# Minibinder variants against an alphaproteobacterial winged helix-turn-helix transcriptional regulator

The target is a winged helix-turn-helix transcriptional regulator from Alphaproteobacteria, possibly a single domain of it.

Target sequence: MARKKNIEKSGLENQVGHLLRRVFHKARGRMQKKIAETGLSPMQTAAMTSLRKLGPTSQNKLGRRIGMEPGNVHGLVDRLLKKGMITSKFVDEGPGLHILDLTEEGQKIVDMVIPLGAEANKETLAPLSPEEQEQFMDYLRRLL

Starting binder, 64 residues: DDDEEEELEELIEEVEEAIEEGDVDTMFILFFKLDARVDDDDDEESDIIMIAFLRLIVYMSRHS

Backbone model:
């Protein structure tokens, strides 16, 4: 293990890791900048995208979907409610729970996420032709 | 620590499944989950996460 790690880090692999890290940080920054145009934080975006995919769902299910602790999910949901991005409807069946759903305004905002993300990704990949992008993906798959 | 490695493996499998299905909404969810796990101090785990992230970015640009 130590010998393998030294080989991976000491030669050509170190140069590759450095380049991949630089490409990754540029791509991440471009995506974050574009998504910020919606006015949503990254986790607010994940929550609203999840609601679009799942439809109406409980707060606990939403939290599990986006990988957030229950206490943090409460704060996120409260902020989305105050922004008018979601609604909460009480369902009095069984123990009772609040079902979250997108508002009309929330739906409009989340519909912007995919086109904005695509734009950011296009900017990241723009130095490569479409054929080069396919080859890049093939290389990434083989490195995994 | 074993639980963390298992969680990473499951996350990578979800990435592969979302890409195979062309499920763009799930790709965005996974993008943010991967983003939350970025750790510049851990080269091996960070490299795996970065490669999966780059795969998502490319597929999201082509399927959205």
């Amino acid at each position: 293990m130590a010998r393998k790690k030294n080989i991976e880090k000491s030669g050509l692999e170190n140069q590759v890791g450095h380049l991949l890290r630089r490409v990754f940080h540029k791509a991440r920054g471009r995506m974050q900048k574009k998504i910020a145009e919606t006015g949503l934080s990254p986790m607010q975006t994940a929550a609203m995208t999840s609601l679009r995919k799942l439809g109406p769902t409980s707060q606990n299910k939403l939290g599990r979907r986006i990988g957030m602790e229950p206490g943090n999910v409460h704060g996120l949901v409260d902020r989305l409610l105050k922004k008018g991005m979601i609604t909460s409807k009480f369902v009095d069946e069984g123990p009772g729970l609040h079902i979250l759903d997108l508002t009309e305004e929330g739906q409009k905002i989340v519909d912007m996420v995919i086109p904005l993300g695509a734009e950011a990704n296009k900017e990241t990949l723009a130095p490569l032709s479409p054929e080069e992008q396919e080859q890049f993906m093939d290389y990434l798959r083989r490195l995994l | 620590d074993d639980d963390e490695e298992e969680e990473l493996e499951e996350l990578i499998e979800e990435v592969e499944e979302a890409i195979e299905e062309g499920d763009v909404d799930t790709m965005f969810i996974l993008f943010f989950k991967l983003d939350a796990r970025v750790d510049d101090d851990d080269d091996e785990e960070s490299d795996i996460i970065m490669i999966a992230f780059l795969r998502l970015i490319v597929y999201m640009s082509r399927h959205s």

All structures and effects on binding described here are computed predictions, not measurements.

1. The changes I29L, D43E, I51L and Y59F are predicted to be tolerated, scoring about level with the starting design, which remains the template. That design has no reliable placement on the target. In the variant, binder L29 in helix 2 rests against target R65 and I66, L51 only grazes target L144, and E43 and F59 find no consistent partner.

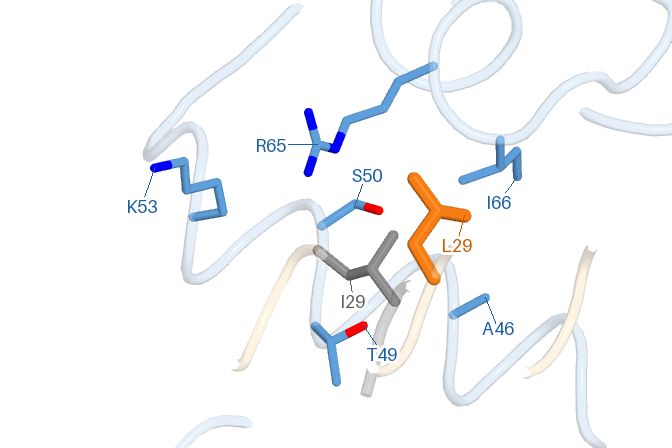
I29L near target T49, S50, R65 and I66, with the old side chain gray, the new one orange and target residues blue. Dashes in these pictures mark polar contacts in a single prediction; some don't hold up in repeat predictions, and the text doesn't count them.

2. The variant with F31P, D35F, D47E and I57K scores below the template. Neither docks convincingly, so contacts cannot explain the difference. A proline within binder helix 2 could disrupt its backbone hydrogen bonding.

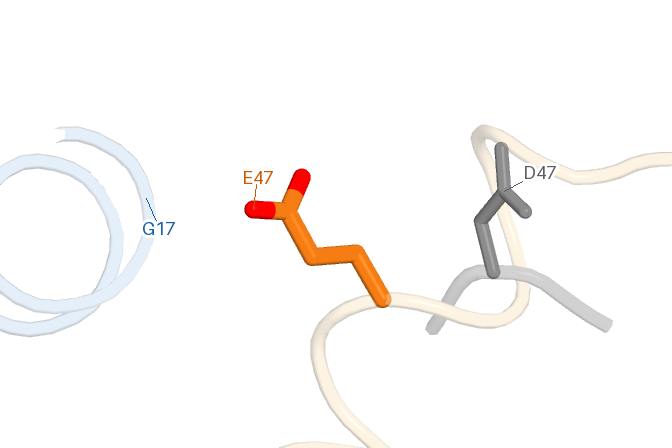
D47E near target G17, with the old binder superimposed on the new pose.

3. Together, E44N, S46N, F53K and R62K, all in binder helix 3, are predicted to be damaging. The binding mode stays uncertain. Exchanging an aromatic ring for lysine at position 53 removes hydrophobic surface, which may contribute.

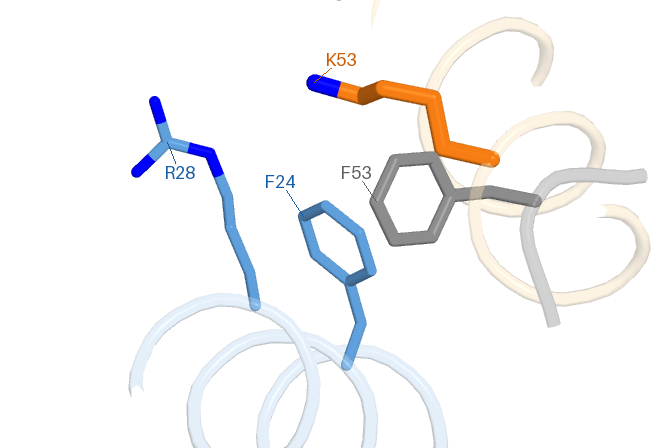
F53K beside target F24 and R28.

4. With D35L and M50E, the modelled interaction gets weaker. Binder helix 2 loses a charge and helix 3 gains one, but there is no trustworthy pose from which to judge either change.

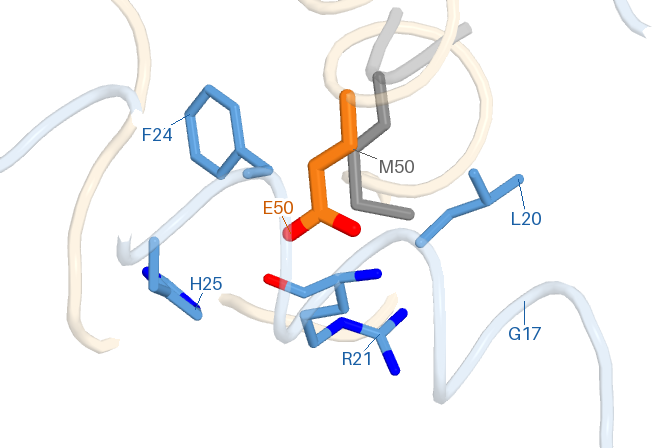
M50E near target L20, R21, F24 and H25.

5. D23A and E44S are expected to reduce affinity. Each removes a carboxylate, from a binder loop and from helix 3 respectively. The placement is again unresolved, leaving the cause open.

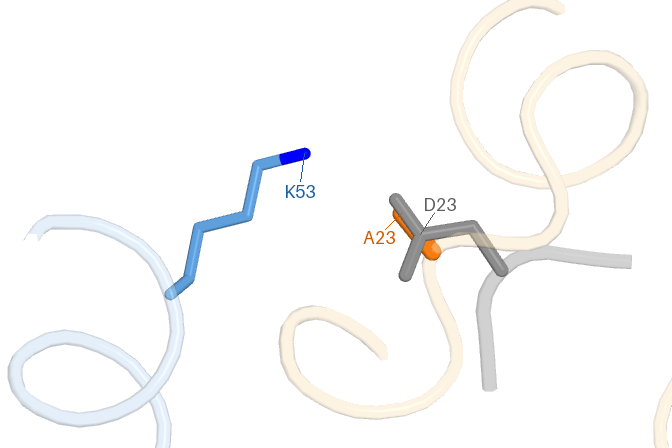
D23A beside target K53.

6. F53Y and I57V are expected to enhance affinity, and this variant becomes the template. Binder helix 3 now has a defined seat: Y53 lies against target F24, A27 and R28, and V57 against target N121, T124 and L125. Tyrosine keeps the ring while adding a hydroxyl, plausibly suiting a patch that is part aromatic and part charged. The shorter valine may let the helix settle closer, though neither change is tested alone.

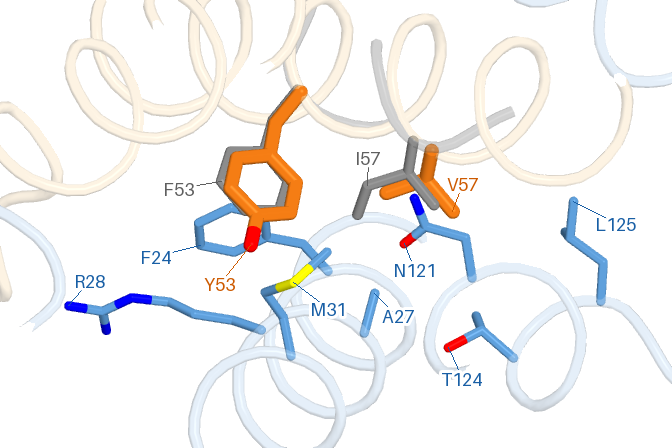
F53Y and I57V with target F24, A27, R28, N121, T124 and L125.

7. The pair D25S and V57S is predicted to be damaging, and the pose becomes unreliable. In the template, binder D25 in helix 2 forms a salt bridge with target R52 and touches target K53, while V57 covers target L125. Serine supplies neither the charge nor the nonpolar surface, so either loss could be responsible.

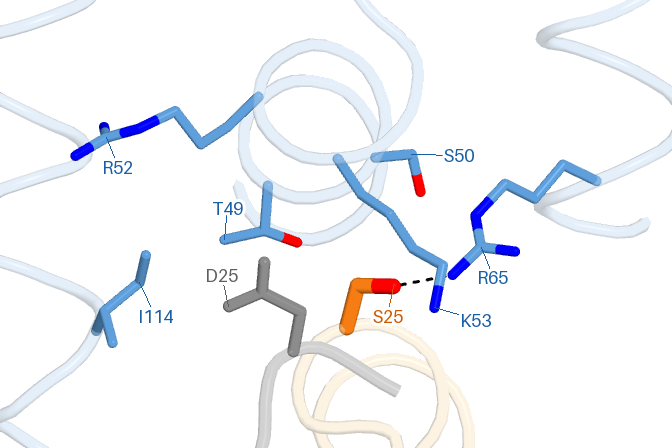
D25S near target T49, R52 and K53.

8. D42E and A52E leave predicted affinity about the same, and the template stands. Binder D42, in the loop before helix 3, forms a salt bridge with target R21, whereas E42 merely touches that arginine. Position 52 goes from having no regular partner to brushing target L144. The salt bridge therefore seems dispensable, and position 52 peripheral.

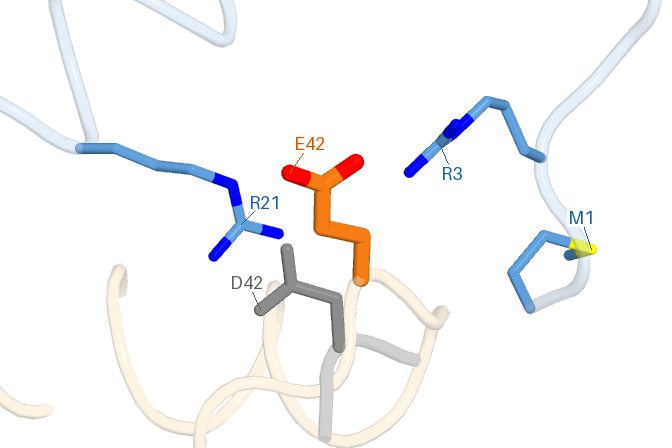
D42E with target M1, R3 and R21.

9. A variant carrying D35M and D42V is expected to be a weaker binder. Two salt bridges disappear, binder D35 to target R28 and binder D42 to target R21, and the docking becomes doubtful. Since variant 8 manages without the second, the cause may lie at position 35 or in placing hydrophobic groups beside these arginines.

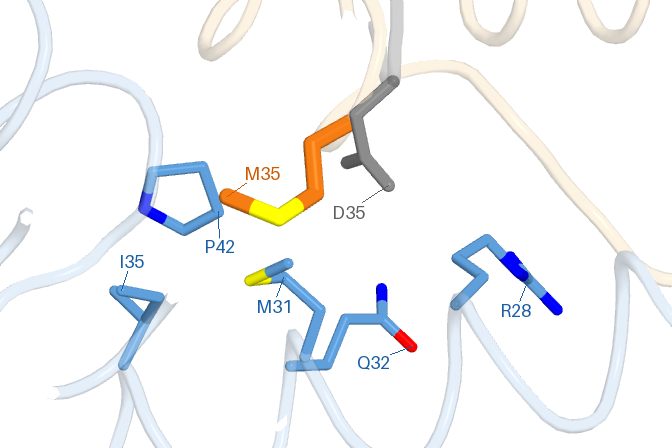
D35M near target R28, M31 and I35.

10. Combining A52V and S64Y scores below the template, with no dependable pose. Binder A52 has no regular target contact, and the terminal S64 only skims target A118 and K122. Such light contacts explain little, although tyrosine may be too bulky there.

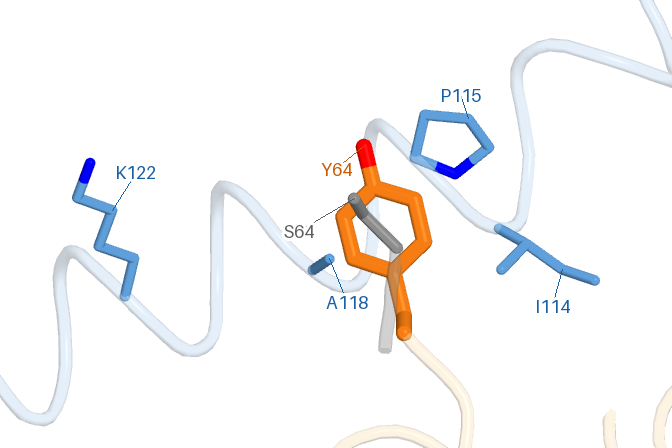
S64Y near target A118 and K122.

11. L54G and R55E are predicted to be severely damaging, and the defined pose is lost. Binder L54, in the middle of helix 3, sits against target L20, V23 and F24. Glycine removes that hydrophobic side chain and tends to destabilize a helix. Binder R55 lies along target L140, R141 and L144, so glutamate would relieve the like-charge pairing with R141 but put an acid beside two leucines. Lost nonpolar packing is the likely cost.

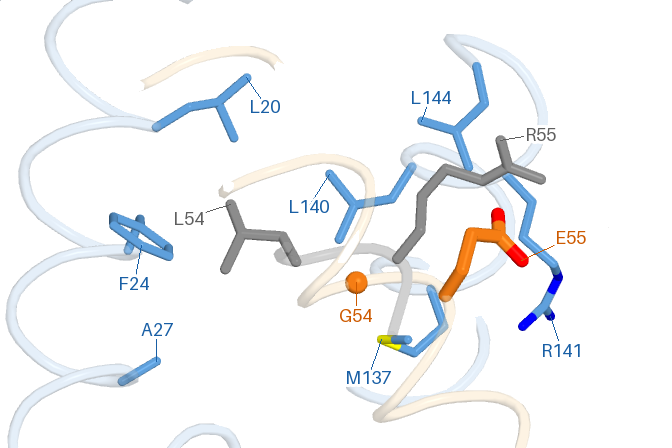
L54G and R55E with target L20, F24, L140, R141 and L144.

12. With V38Y and S61A, the modelled interaction gets much stronger, and both changes enter the template. Binder V38, in the loop after helix 2, touches target F24 and R28. Y38 instead meets target F24 and H25 and hydrogen-bonds to target R21, apparently using both its ring and its hydroxyl. Binder A61 keeps the serine's contacts with target N121 and K122 and adds L125, as suits a small, nonpolar, helix-favoring residue. Binder F28 also picks up target I35, T45 and T49 while leaving G117, so the gain may be distributed.

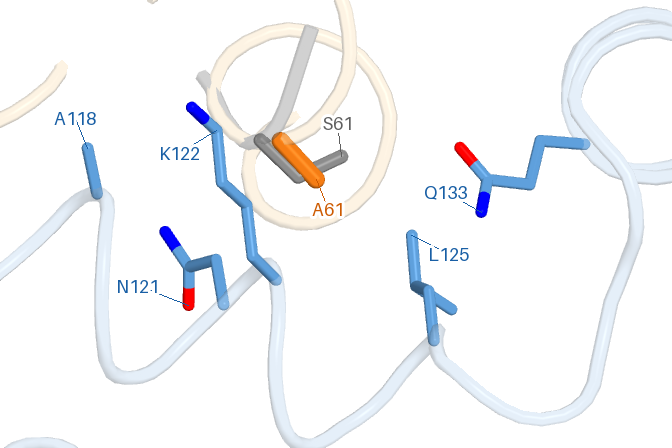
S61A with target A118, N121, K122 and L125.

13. K33R and V58I are expected to reduce affinity sharply. Binder R33 still touches target I66 but lacks the lysine's hydrogen bond to the backbone of target R65. Binder I58 meets the same target L125, F136 and M137 as valine, while binder Y38, L54 and R55 lose contact with target H25, L140 and M137, respectively. This suggests that the extra carbon crowds a snug pocket and displaces helix 3.

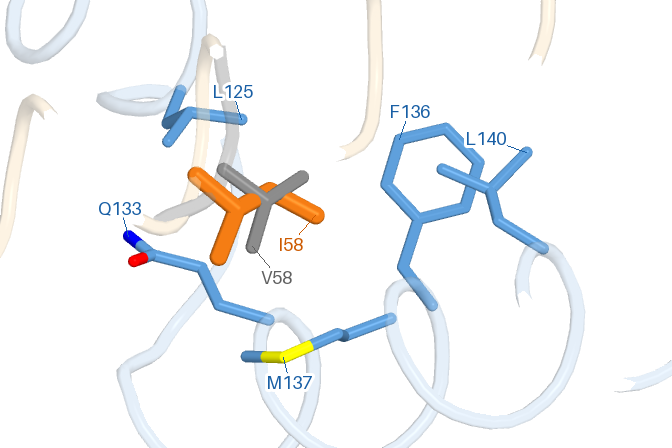
V58I among target L125, F136, M137 and L140.

14. The set D40G, M50E, A61V and R62A scores below the template. Binder G40 gives up a salt bridge to target R21. Binder E50 forms one with R21 but loses the methionine's contact with target L20, and V61 keeps the alanine's neighbors. Removing binder R62 eliminates a salt bridge to target E134, a hydrogen bond to the backbone of target P130, and the packing around them. The new ion pair seems too little to offset these losses.

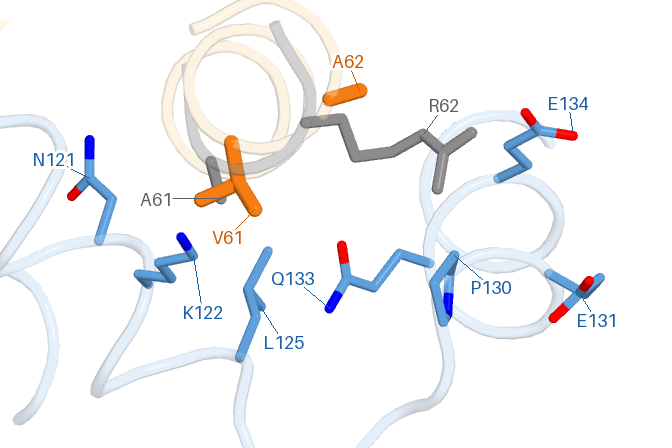
A61V and R62A with target N121, K122, L125, P130 and E134.

15. The variant with D25Q, D40M, I51L and V57I is expected to be a far weaker binder. Neutral residues at binder positions 25 and 40 forfeit salt bridges to target R52 and R21, although binder D39 gains one with target R28. Binder L51 keeps target L144 and swaps L140 for L20 and L143, while I57 loses target T124. The missing charges and a poorer fit at 57 are both plausible causes, the latter consistent with variant 6.

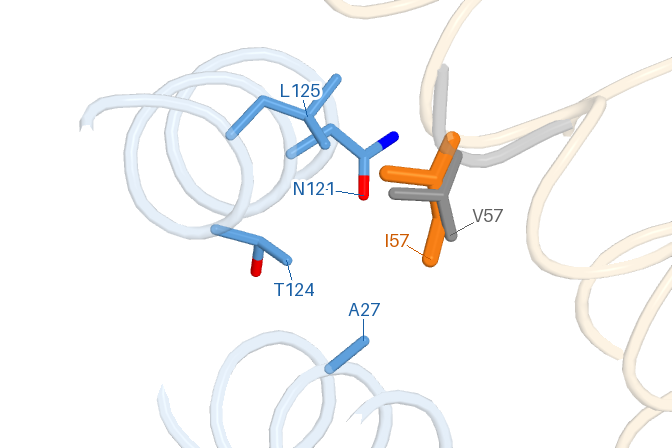
V57I near target A27, N121, T124 and L125.

16. F32L, K33R, D35G and R55M are together predicted to be advantageous, and all four pass into the template. Binder L32 keeps target P42 and A46 and trades M31 for T45. Binder R33 now hydrogen-bonds to the backbone of both target R65 and I66, so arginine can work here, pointing suspicion at V58I in variant 13. Binder G35 replaces the salt bridge to target R28 with a backbone hydrogen bond, and binder A36 reaches target M43. Binder M55 retains the arginine's packing on target M137, L140, R141 and L144 without its positive charge, probably easing repulsion from R141. No single change can be credited.

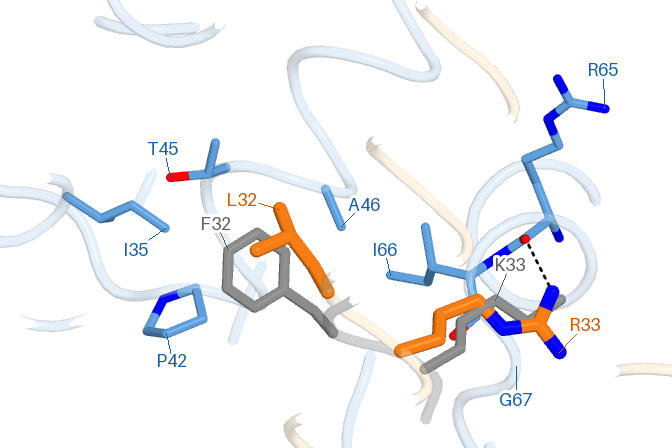
F32L and K33R with target P42, T45, A46, R65 and I66.

17. With F28L, M50E, M60F and R62A, the modelled interaction weakens. Binder L28 keeps target V113 and I114 but exchanges T45 for T49, and F60 packs more fully, against target I114, G117 and A118. Binder E50 retains the methionine's neighbors without forming a salt bridge, and A62 again abandons target P130, Q133 and E134. Binder Y38, D40 and D42 also lose their polar bonds to target R21 and H25. M50E and R62A recur from variant 14, making both suspect without separating them.

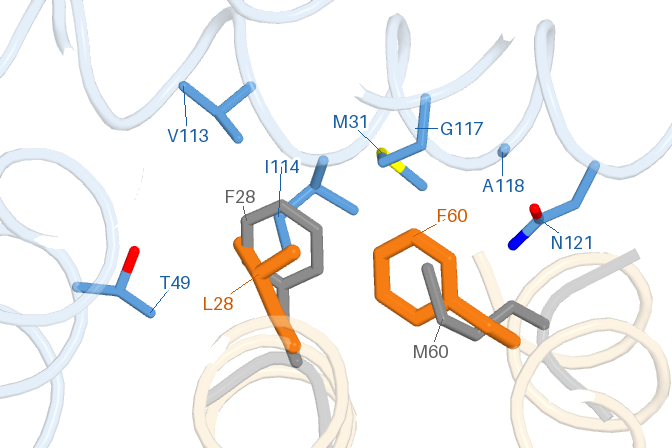
F28L and M60F with target T49, V113, I114, G117 and A118.

18. E13Q, E16Q, M50I and I51L are predicted to be tolerated, with no clear gain, so the template is kept. In binder helix 1, position 13 stays clear of the target and Q16 leans on target L144. Binder I50 matches methionine against target L20, R21 and F24, and L51 holds target L143 and L144 while losing L140. Both helix 3 sites appear to accept similar hydrophobic residues.

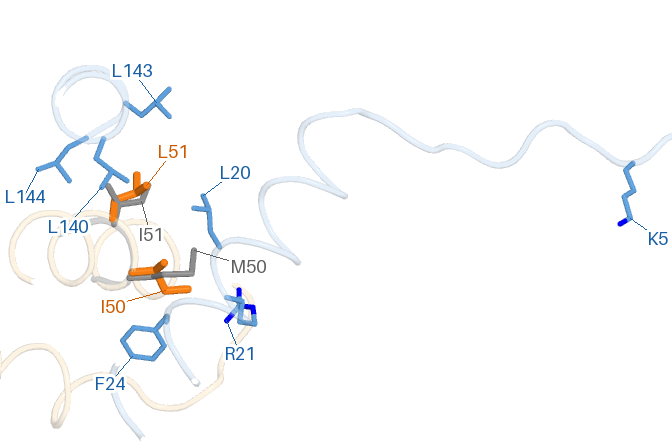
I51L and M50I with target L20, R21, F24, L140, L143 and L144.

19. The variant with I29A, L32T, D42N and D43N scores about level with the template and is not adopted. Binder position 29 shifts from target T49 and S50 to R65 and I66. Binder T32 touches target M43 and A46 and hydrogen-bonds to the I66 backbone, while binder R33 and G35 lose their hydrogen bonds. Binder N42 drops the salt bridge to target R21, which N43 only brushes. Helix 2 seems able to rearrange its contacts at little cost.

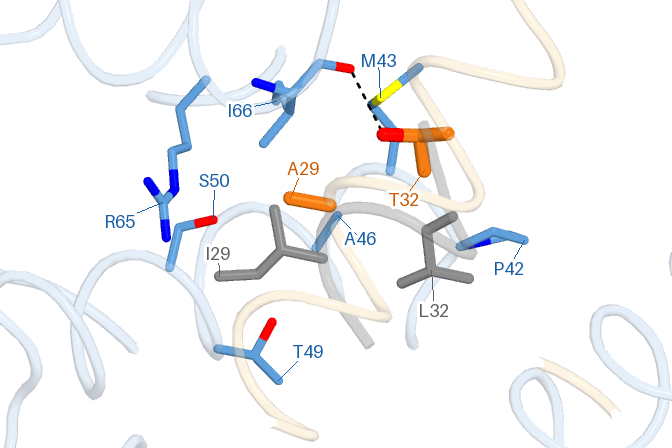
L32T and I29A with target M43, A46, T49, R65 and I66.

The best design is variant 16, which scores far above the start and has a confidently predicted interface. It carries F32L, K33R, D35G, V38Y, F53Y, R55M, I57V and S61A.

Final binder: DDDEEEELEELIEEVEEAIEEGDVDTMFILFLRLGARYDDDDDEESDIIMIAYLMLVVYMARHS

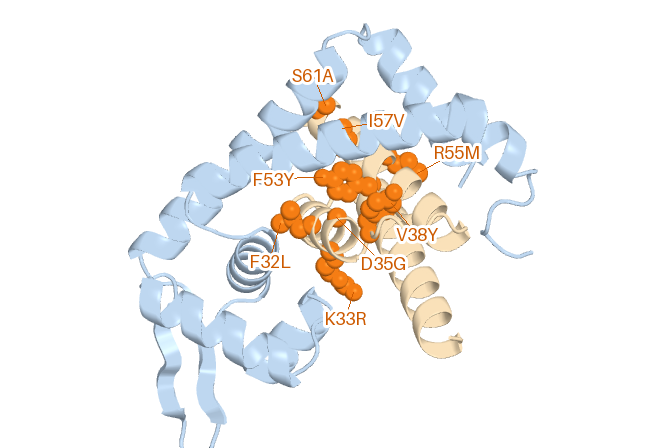
The final complex, with the target pale blue, the binder pale orange and side chains that differ from the start as orange spheres.

The predictions favor a hydrophobic face on binder helix 3, though every preference is inferred from combined changes. Binder M50 or I50, Y53 and L54 cover the target's L20 and F24 patch. Isoleucine or leucine at 51 and uncharged M55 suit target L140 and L144. Small residues fit near target L125: valine at binder positions 57 and 58, and alanine at 61.

Around that core, the favored binder offers Y38 to target R21, F24 and H25, acids at 25 and 40 to target R52 and H25, and R62 to target E134 and the P130 backbone. In helix 2, binder F28 packs against target V113 and I114, R33 bonds to the target backbone at R65 and I66, and glycine suits position 35. Binder positions 29, 32 and 42 allow some variation.

The predictions argue against glycine at binder position 54, glutamate at 50 or 55, isoleucine at 57 or 58, polar residues at 57, large hydrophobic residues at 35, and removing the charges at 25, 40 or 62.